Editing a minibinder against a winged helix-turn-helix protein

The target was a winged helix-turn-helix domain-containing protein from Burkholderiaceae.

Target sequence: MHRPNDDLPTVARRLTAGKKLLDGVAAAEVAKQMGMAKTTVERYRKLLEQGGLEALRNMSVGGRHSALALADLDWLAEALRASPRDYGFDADGWSNARMRELISRQFGISYSRVYVWQLATRLGVSYRLGRNAH

Starting binder: MTEREADEIFIEAKRAELRRMRRLIESKGFPPSLRREAERRWRRMLRDLENFVAQIEEEDREEEQRQ

This is the structural model for those sequences.
Amino acid sequence: MHRPNDDLPTVARRLTAGKKLLDGVAAAEVAKQMGMAKTTVERYRKLLEQGGLEALRNMSVGGRHSALALADLDWLAEALRASPRDYGFDADGWSNARMRELISRQFGISYSRVYVWQLATRLGVSYRLGRNAH
Amino acid sequence: MTEREADEIFIEAKRAELRRMRRLIESKGFPPSLRREAERRWRRMLRDLENFVAQIEEEDREEEQRQ
């Protein structure tokens, strides 16, 4: 049996956000401080209320079945049209891997490589994705 | 089934889809007025798929090198 969540950096970010919420930081401020969508932090707060940090640690992050809201999709499409450097990547071009990392950081979701490619195609930004060049 | 095996099944299905689209575009029954645009779309879809495959192969090579 593997661990419940194979994406350790995403879990670490979730737990950090959860601890800020437990310390009384407002969800909107946590979202700002962590660079997360407000809807993501609100989802974390509900889980904390249901089962504490352990519920948040064991949370099933969305795979290929989780849908982003329309506003989140618009945000993502605009991000892909801008430079990865504007989003903290040390690179001039986007890639499948960088898009996955951006989605994980912003929305707390670990999509598959196939799903991210399909999503980029649907959003009209697949032309922005290339190899991991520096 | 491994994640790599699932990726390969998906990629092959998309390649088959593109081959079918190509045959339709080349068929005698395909509307001539639409052929140029359909060919441009087909080429774009093929390029996007091959670019995705190249990214997957690069990522897998980088992971193998770290091990």
């Amino acid at each position: 049996m593997h661990r419940p969540n194979d994406d350790l950096p995403t879990v670490a970010r979730r737990l950090t956000a959860g601890k800020k919420l437990l310390d009384g930081v407002a969800a909107a401020e946590v979202a700002k401080q962590m660079g997360m969508a407000k809807t993501t932090v609100e989802r974390y707060r509900k889980l904390l209320e249901q089962g504490g940090l352990e519920a948040l640690r064991n949370m099933s992050v969305g795979g290929r079945h989780s849908a982003l809201a329309l506003a989140d999709l618009d945000w993502l499409a605009e991000a892909l049209r801008a430079s990865p450097r504007d989003y903290g990547f040390d690179a001039d071009g986007w890639s499948n891997a960088r898009m996955r990392e951006l989605i994980s950081r912003q929305f707390g979701i670990s999509y598959s490589r196939v799903y991210v490619w399909q999503l980029a195609t649907r959003l009209g930004v697949s032309y922005r994705l290339g190899r991991n060049a520096h | 089934m491994t994640e790599r095996e699932a990726d390969e099944i998906f990629i092959e299905a998309k390649r088959a889809e593109l081959r079918r689209m190509r045959r339709l575009i080349e068929s005698k029954g395909f509307p001539p007025s639409l052929r140029r645009e359909a060919e441009r779309r087909w080429r774009r879809m093929l390029r996007d798929l091959e670019n995705f495959v190249a990214q997957i192969e690069e990522e897998d090579r980088e992971e193998e090198q770290r091990q």

All structures and binding effects here came from computation, not from experiments.

Trial 1 made the binder edits E17Q and I56V. E17, in the first helix, had no consistent target contact, while I56, in the second, rested against target R113. The variant was predicted to bind much more weakly. V56 still met R113 and Q17 remained free, but binder E58 lost its contact with target R131 and its hydrogen bond to the target N132 backbone. Contacts at the edited sites did not explain the drop, and the starting design remained the baseline.

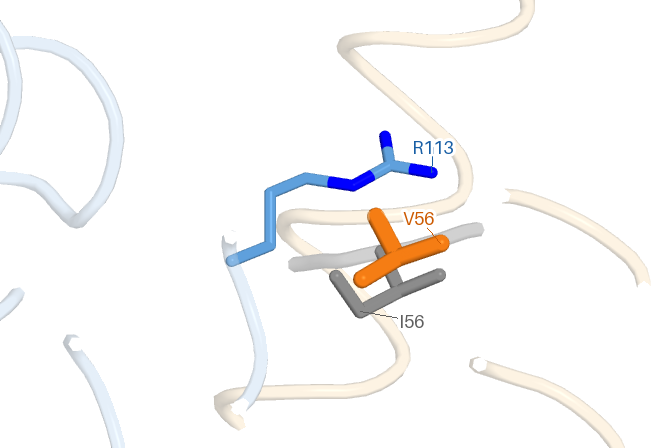
I56V beside target R113, with the old side chain gray, the new one orange and target residues blue. Here and below, any dashes link polar atoms that lie close in one sampled model; the description keeps to bonds found in a majority of the models.

Trial 2 combined D48S and F52L in the second helix. D48 had hydrogen-bonded to target S126, and F52 had lain against target R113, V114 and W117. This was a poorer predicted binder. In a shifted pose, S48 bonded to W117, L52 touched only W117, and binder Q55 lost its contacts. Leucine probably covered this patch less well than the broad ring.

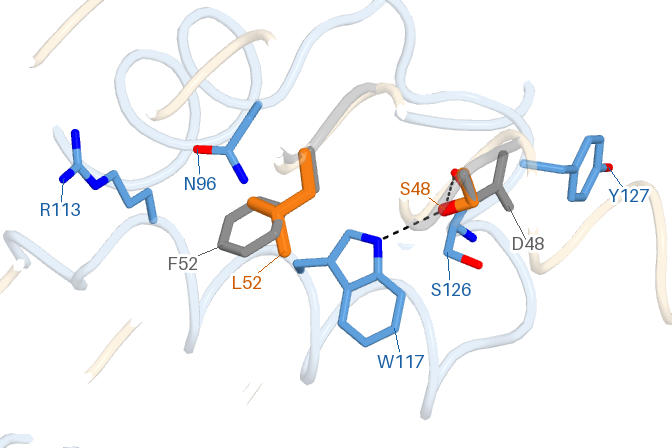
F52L and D48S near target R113, W117 and S126, with the old binder overlaid on the new pose.

Trial 3 tried L24A, at a first-helix site without a regular target partner, and D48A, at the aspartate bonded to target S126. Predicted binding was far weaker, and the binder could not be placed reliably. Alanine cannot make that side-chain bond, though losing the leucine may also have disturbed the binder's fold.

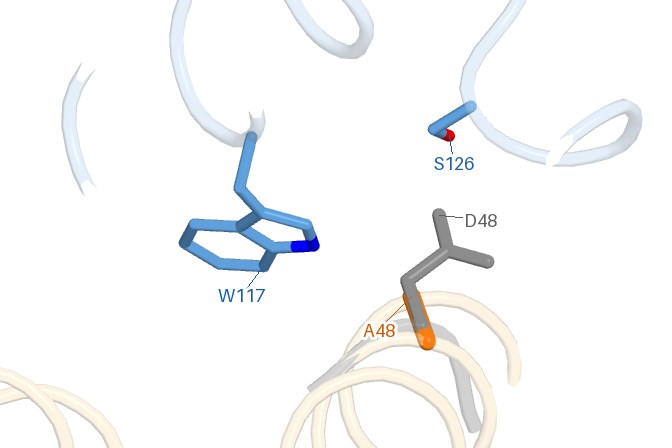
D48A overlaid on the earlier pose, near target W117 and S126.

Trial 4 paired E3M with E59R. E3 had grazed target S112, whereas E59 had formed salt bridges with target R100 and R113. The result was a much poorer predicted binder, with no dependable pose. Reversing the charge beside two arginines plausibly turned attraction into repulsion.

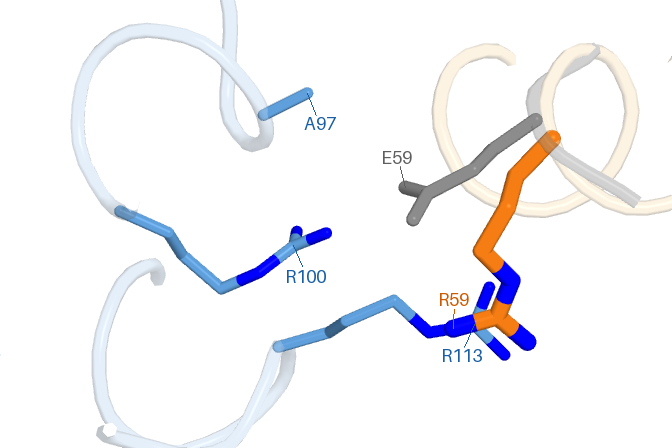
E59R overlaid on the earlier pose, near target R100 and R113.

Trial 5 introduced R4Q and L49F. R4, in the first helix, had sat near the similarly charged target R113, and L49, in the second, had touched target W117. This design was predicted to bind more tightly and became the baseline. Q4 only brushed R113, F49 kept the W117 contact, and binder D48 now touched and hydrogen-bonded to that tryptophan too. Reduced repulsion, aromatic packing or both could have helped.

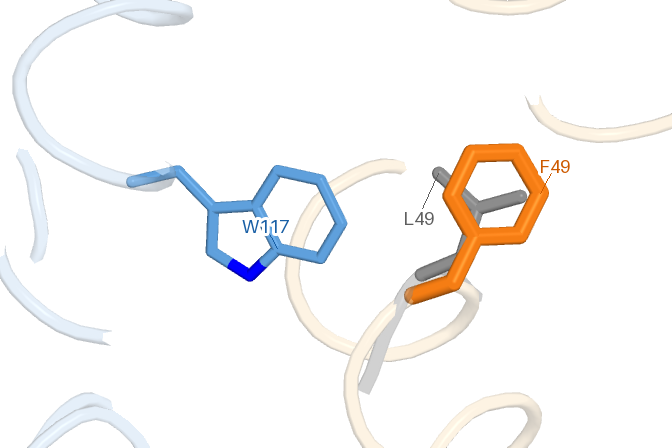
L49F beside target W117, with the old binder overlaid on the new pose.

Trial 6 tested E3Y and F49Y. In this baseline, E3 formed a salt bridge with target R113 and F49 lay against target W117. The pair made a far poorer predicted binder. Y49 still met W117, but Y3 found no lasting partner. The pose moved, bringing binder I9 and F10 against target L15 and separating binder E58 from target N132. The lost salt bridge or the added hydroxyl at 49 may have been responsible.

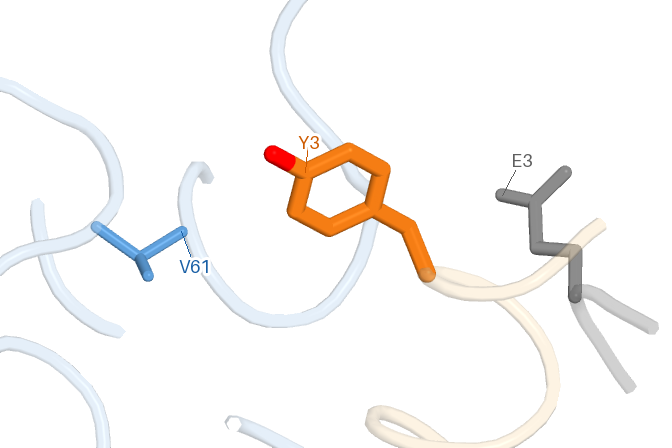
E3Y near target V61, with the old binder overlaid on the new pose.

Trial 7 made Q55K and E59Y. Q55 had bonded to the target N96 backbone and touched target L129, G130 and R131, while E59 had paired with target R100 and R113. The variant was predicted to bind far more weakly, and its placement was uncertain. Adding a positive charge while removing a negative one probably suited this arginine-rich surface badly.

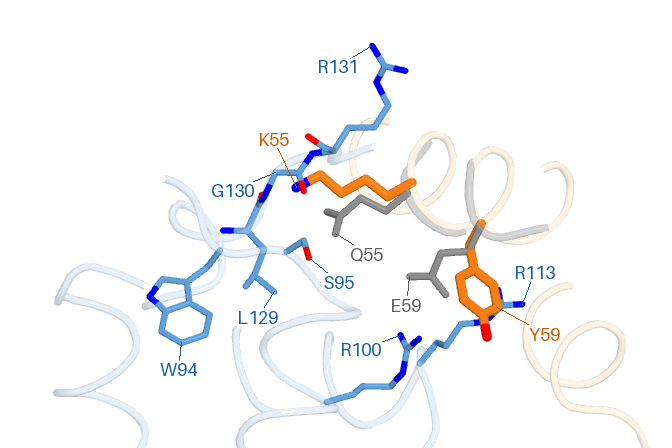
E59Y and Q55K overlaid on the earlier pose, near target R100, R113, L129 and R131.

Trial 8 combined D48N and E58R. D48 had hydrogen-bonded to target W117 and S126, and E58 had touched target R131 and N132, bonding to the latter's backbone. Predicted binding weakened greatly. N48 kept only the S126 bond, R58 hardly reached N132, and binder N51 lost its bond to target L129. Both edits made the binder more positive, a likely liability near R131.

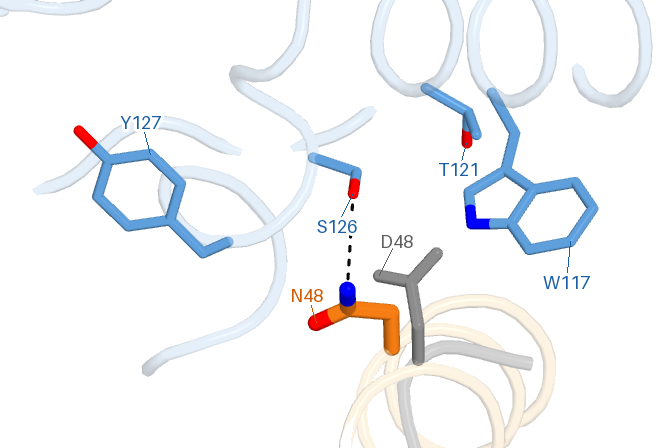
D48N near target W117, T121 and S126.

Trial 9 brought in K14R, where the first-helix lysine lay against target W117, and E58K, where the glutamate met target R131 and N132. This variant was predicted to bind more weakly. R14 only skimmed W117, K58 had no stable contact, and binder Q55 lost target G130 and R131. A positive residue at 58 may again have been unwelcome, although the reduced contact at 14 could also have mattered.

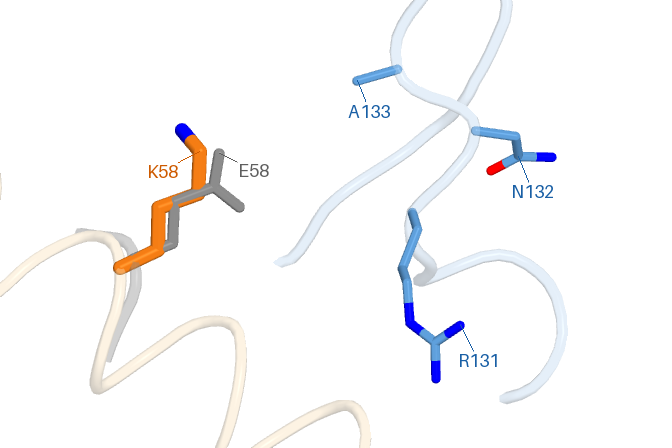
E58K near target R131, N132 and A133.

Trial 10 placed two leucines in the second helix, N51L and E62L. N51 had bonded to the target L129 backbone, and E62 had lightly touched target N132. A poorer predicted binder resulted. L51 just grazed L129, L62 had no regular partner, and binder E58 let go of N132. Leucine's inability to form side-chain hydrogen bonds may have loosened this edge of the interface.

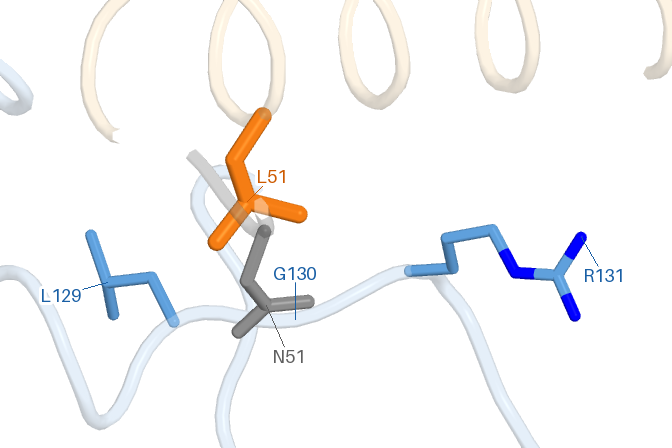
N51L near target L129, G130 and R131.

Trial 11 paired T2I, at a loop position without a settled contact, with Q55N, at the glutamine spanning target N96 and L129 through R131. Binding was predicted to be weaker. N55 kept the N96 backbone bond but no longer reached the other stretch. The pose shifted, adding a salt bridge from binder E3 to target R100 but parting binder K14 from target W117. The shorter amide may have prompted this rearrangement.

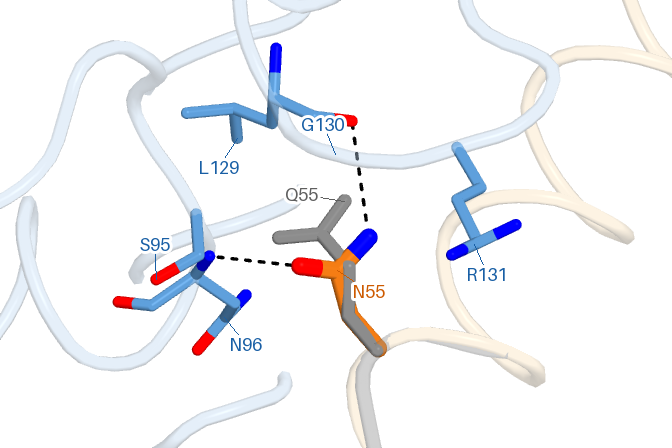
Q55N near target N96, L129 and G130, with the old binder overlaid on the new pose.

Trial 12 tried I56D and R61D. I56 had rested on target R113, and R61 had been close to another positive residue, target R131. The design was a much poorer predicted binder and had no trustworthy pose. Both edits looked complementary in charge, so charge alone was an inadequate guide. Perhaps aspartate was costly to bury at 56, or two aspartates destabilized the helix.

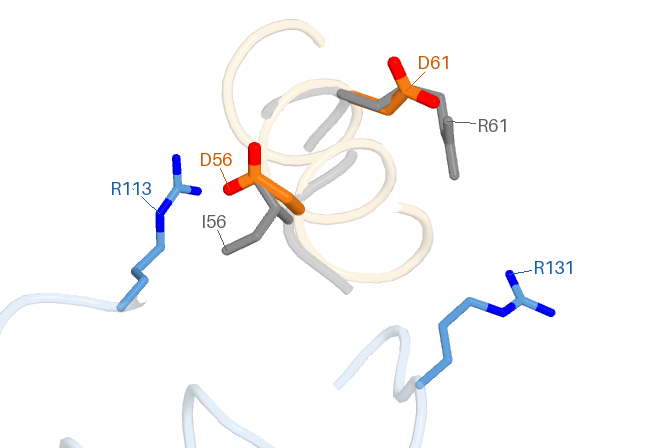
I56D and R61D overlaid on the earlier pose, near target R113 and R131.

Trial 13 made D48S and Q55E. D48 had bonded to target W117 and S126, and Q55 had linked target N96 with L129 through R131. This was a better predicted binder, and both edits entered the baseline. In a shifted pose, S48 bonded to both old partners and added a bond from its backbone to W117. E55 kept the N96 backbone bond and touched target S95 and G130. Binder M45 gained target W117 and T121, while binder N51 and E58 lost their bonds to the target backbone. Fuller packing around W117 may have outweighed those losses. D48S had also appeared in trial 2, so its effect could not be judged apart from its companion edit.

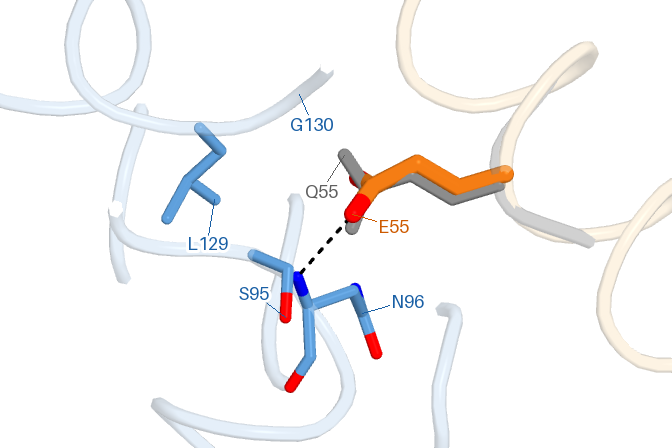
Q55E near target S95, N96 and G130, with the old binder overlaid on the new pose.

Trial 14 changed the first helix with E3L and D7Y. E3 had brushed target R57, and D7 had formed a salt bridge with target R113. The variant was predicted to bind much more weakly. L3 had no persistent contact, Y7 leaned on target V114, and binder F10 and M45 lost target Q118 and T121, respectively. The ring's packing apparently did not make up for the salt bridge.

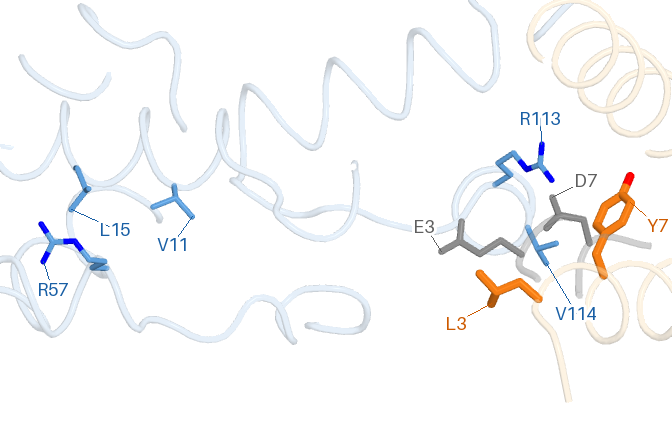
D7Y and E3L near target R57, R113 and V114.

Trial 15 reversed two charges with E3K and E55R. E3 had only a glancing contact with target R57, while E55 met target S95, N96 and G130. Predicted binding fell sharply, and no reliable pose emerged. Arginine cannot accept hydrogen bonds as glutamate does, and the target's own arginines probably repelled the added positive charge.

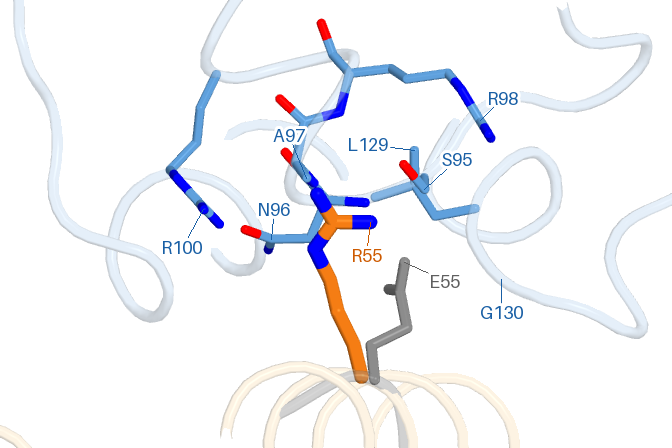
E55R overlaid on the earlier pose, near target N96, R98 and R100.

Trial 16 combined D7N and K14L. D7 had paired with target R113, and K14 had lain along target W117. This too was a far poorer predicted binder, without a convincing placement. As in trial 14, losing the charge at 7 was a plausible cause, but it was never tested alone.

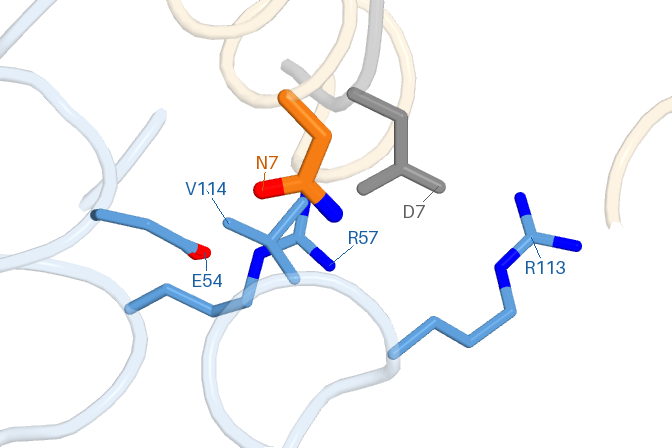
D7N overlaid on the earlier pose, near target R113 and V114.

Trial 17 introduced A6R and I56A. A6 had grazed target L53, and I56 had pressed against target R113. The design was predicted to bind more tightly and became the baseline. R6 had no consistent partner, while A56 still touched R113 and now hydrogen-bonded to it through its own backbone. Binder E55 added a bond to the target A97 backbone. Alanine may have made room for R113 while favoring the helix, which the valine and aspartate tried earlier do less well. A contribution from A6R remained possible.

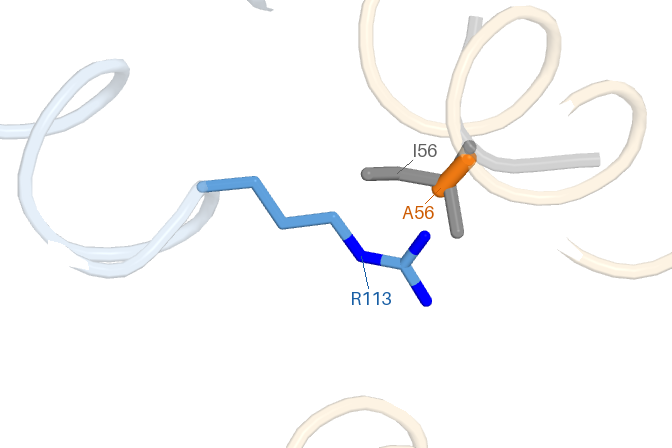
I56A beside target R113.

Trial 18 tested F10I and E55Q. F10 had covered target V114, W117 and Q118, and E55 had bonded to the backbones of target N96 and A97. The result was a much poorer predicted binder. I10 reached only V114, and Q55 bonded to target N96 and L129. Binder D7 lost its salt bridge, and binder M45 lost its packing. Removing the ring may have loosened the central patch, and neutral glutamine may have suited the A97 backbone less well.

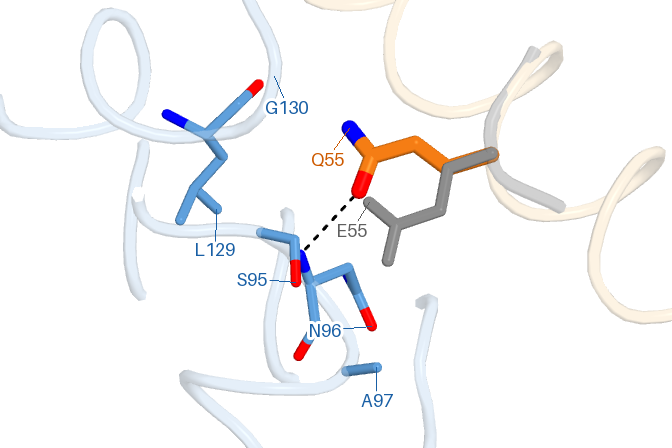
E55Q near target N96, A97 and L129.

Trial 19 made E55D and E58F. E55 had engaged target S95, N96 and A97, whereas E58 no longer had a regular partner. The variant was predicted to bind far more weakly. D55 switched to target R131 and N132, bonding to the latter's backbone, and F58 also touched N132. Aspartate kept the charge but was probably too short to hold glutamate's site.

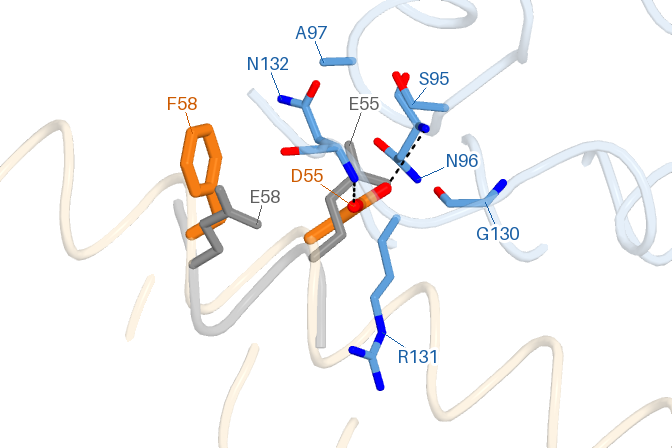
E55D and E58F near target N96, A97, R131 and N132.

The best design overall came from trial 17 and carried R4Q, A6R, D48S, L49F, Q55E and I56A. It was a far better predicted binder than the start, with a confidently modelled interface.

Final binder: MTEQERDEIFIEAKRAELRRMRRLIESKGFPPSLRREAERRWRRMLRSFENFVAEAEEEDREEEQRQ

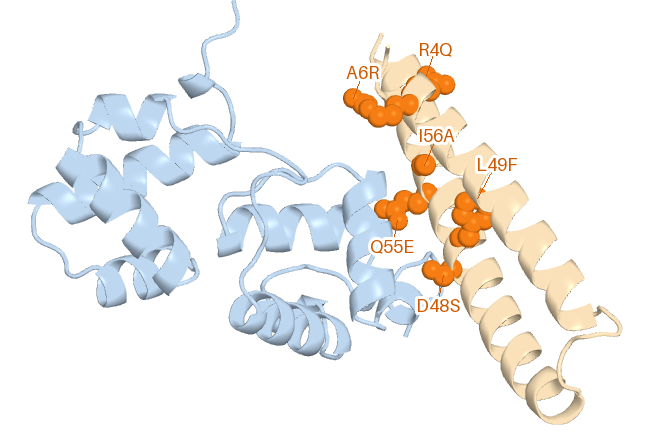
The whole final complex, with the target pale blue, the binder pale orange and side chains that differ from the start as orange spheres.

The predictions favored a binder that surrounded target V114 and W117, using aromatic rings at F10, F49 and F52, long side chains at K14 and M45, and a small hydrogen-bonding residue at S48. They also favored specifically placed acids: binder D7, E59 and D60 around target R113, with E59 also reaching target R100. Glutamate at binder position 55 had the reach for the target N96 and A97 backbones, and small, neutral alanine suited position 56.

Designs fared worse in the predictions when they lost the ring at binder position 10 or 52, lost the acid at 7 or 59, shortened residue 55, or put positive charge at 55, 58 or 59. Extra acids at 56 and 61 were also disfavored. Because edits always came in pairs, each single-position preference remained an inference.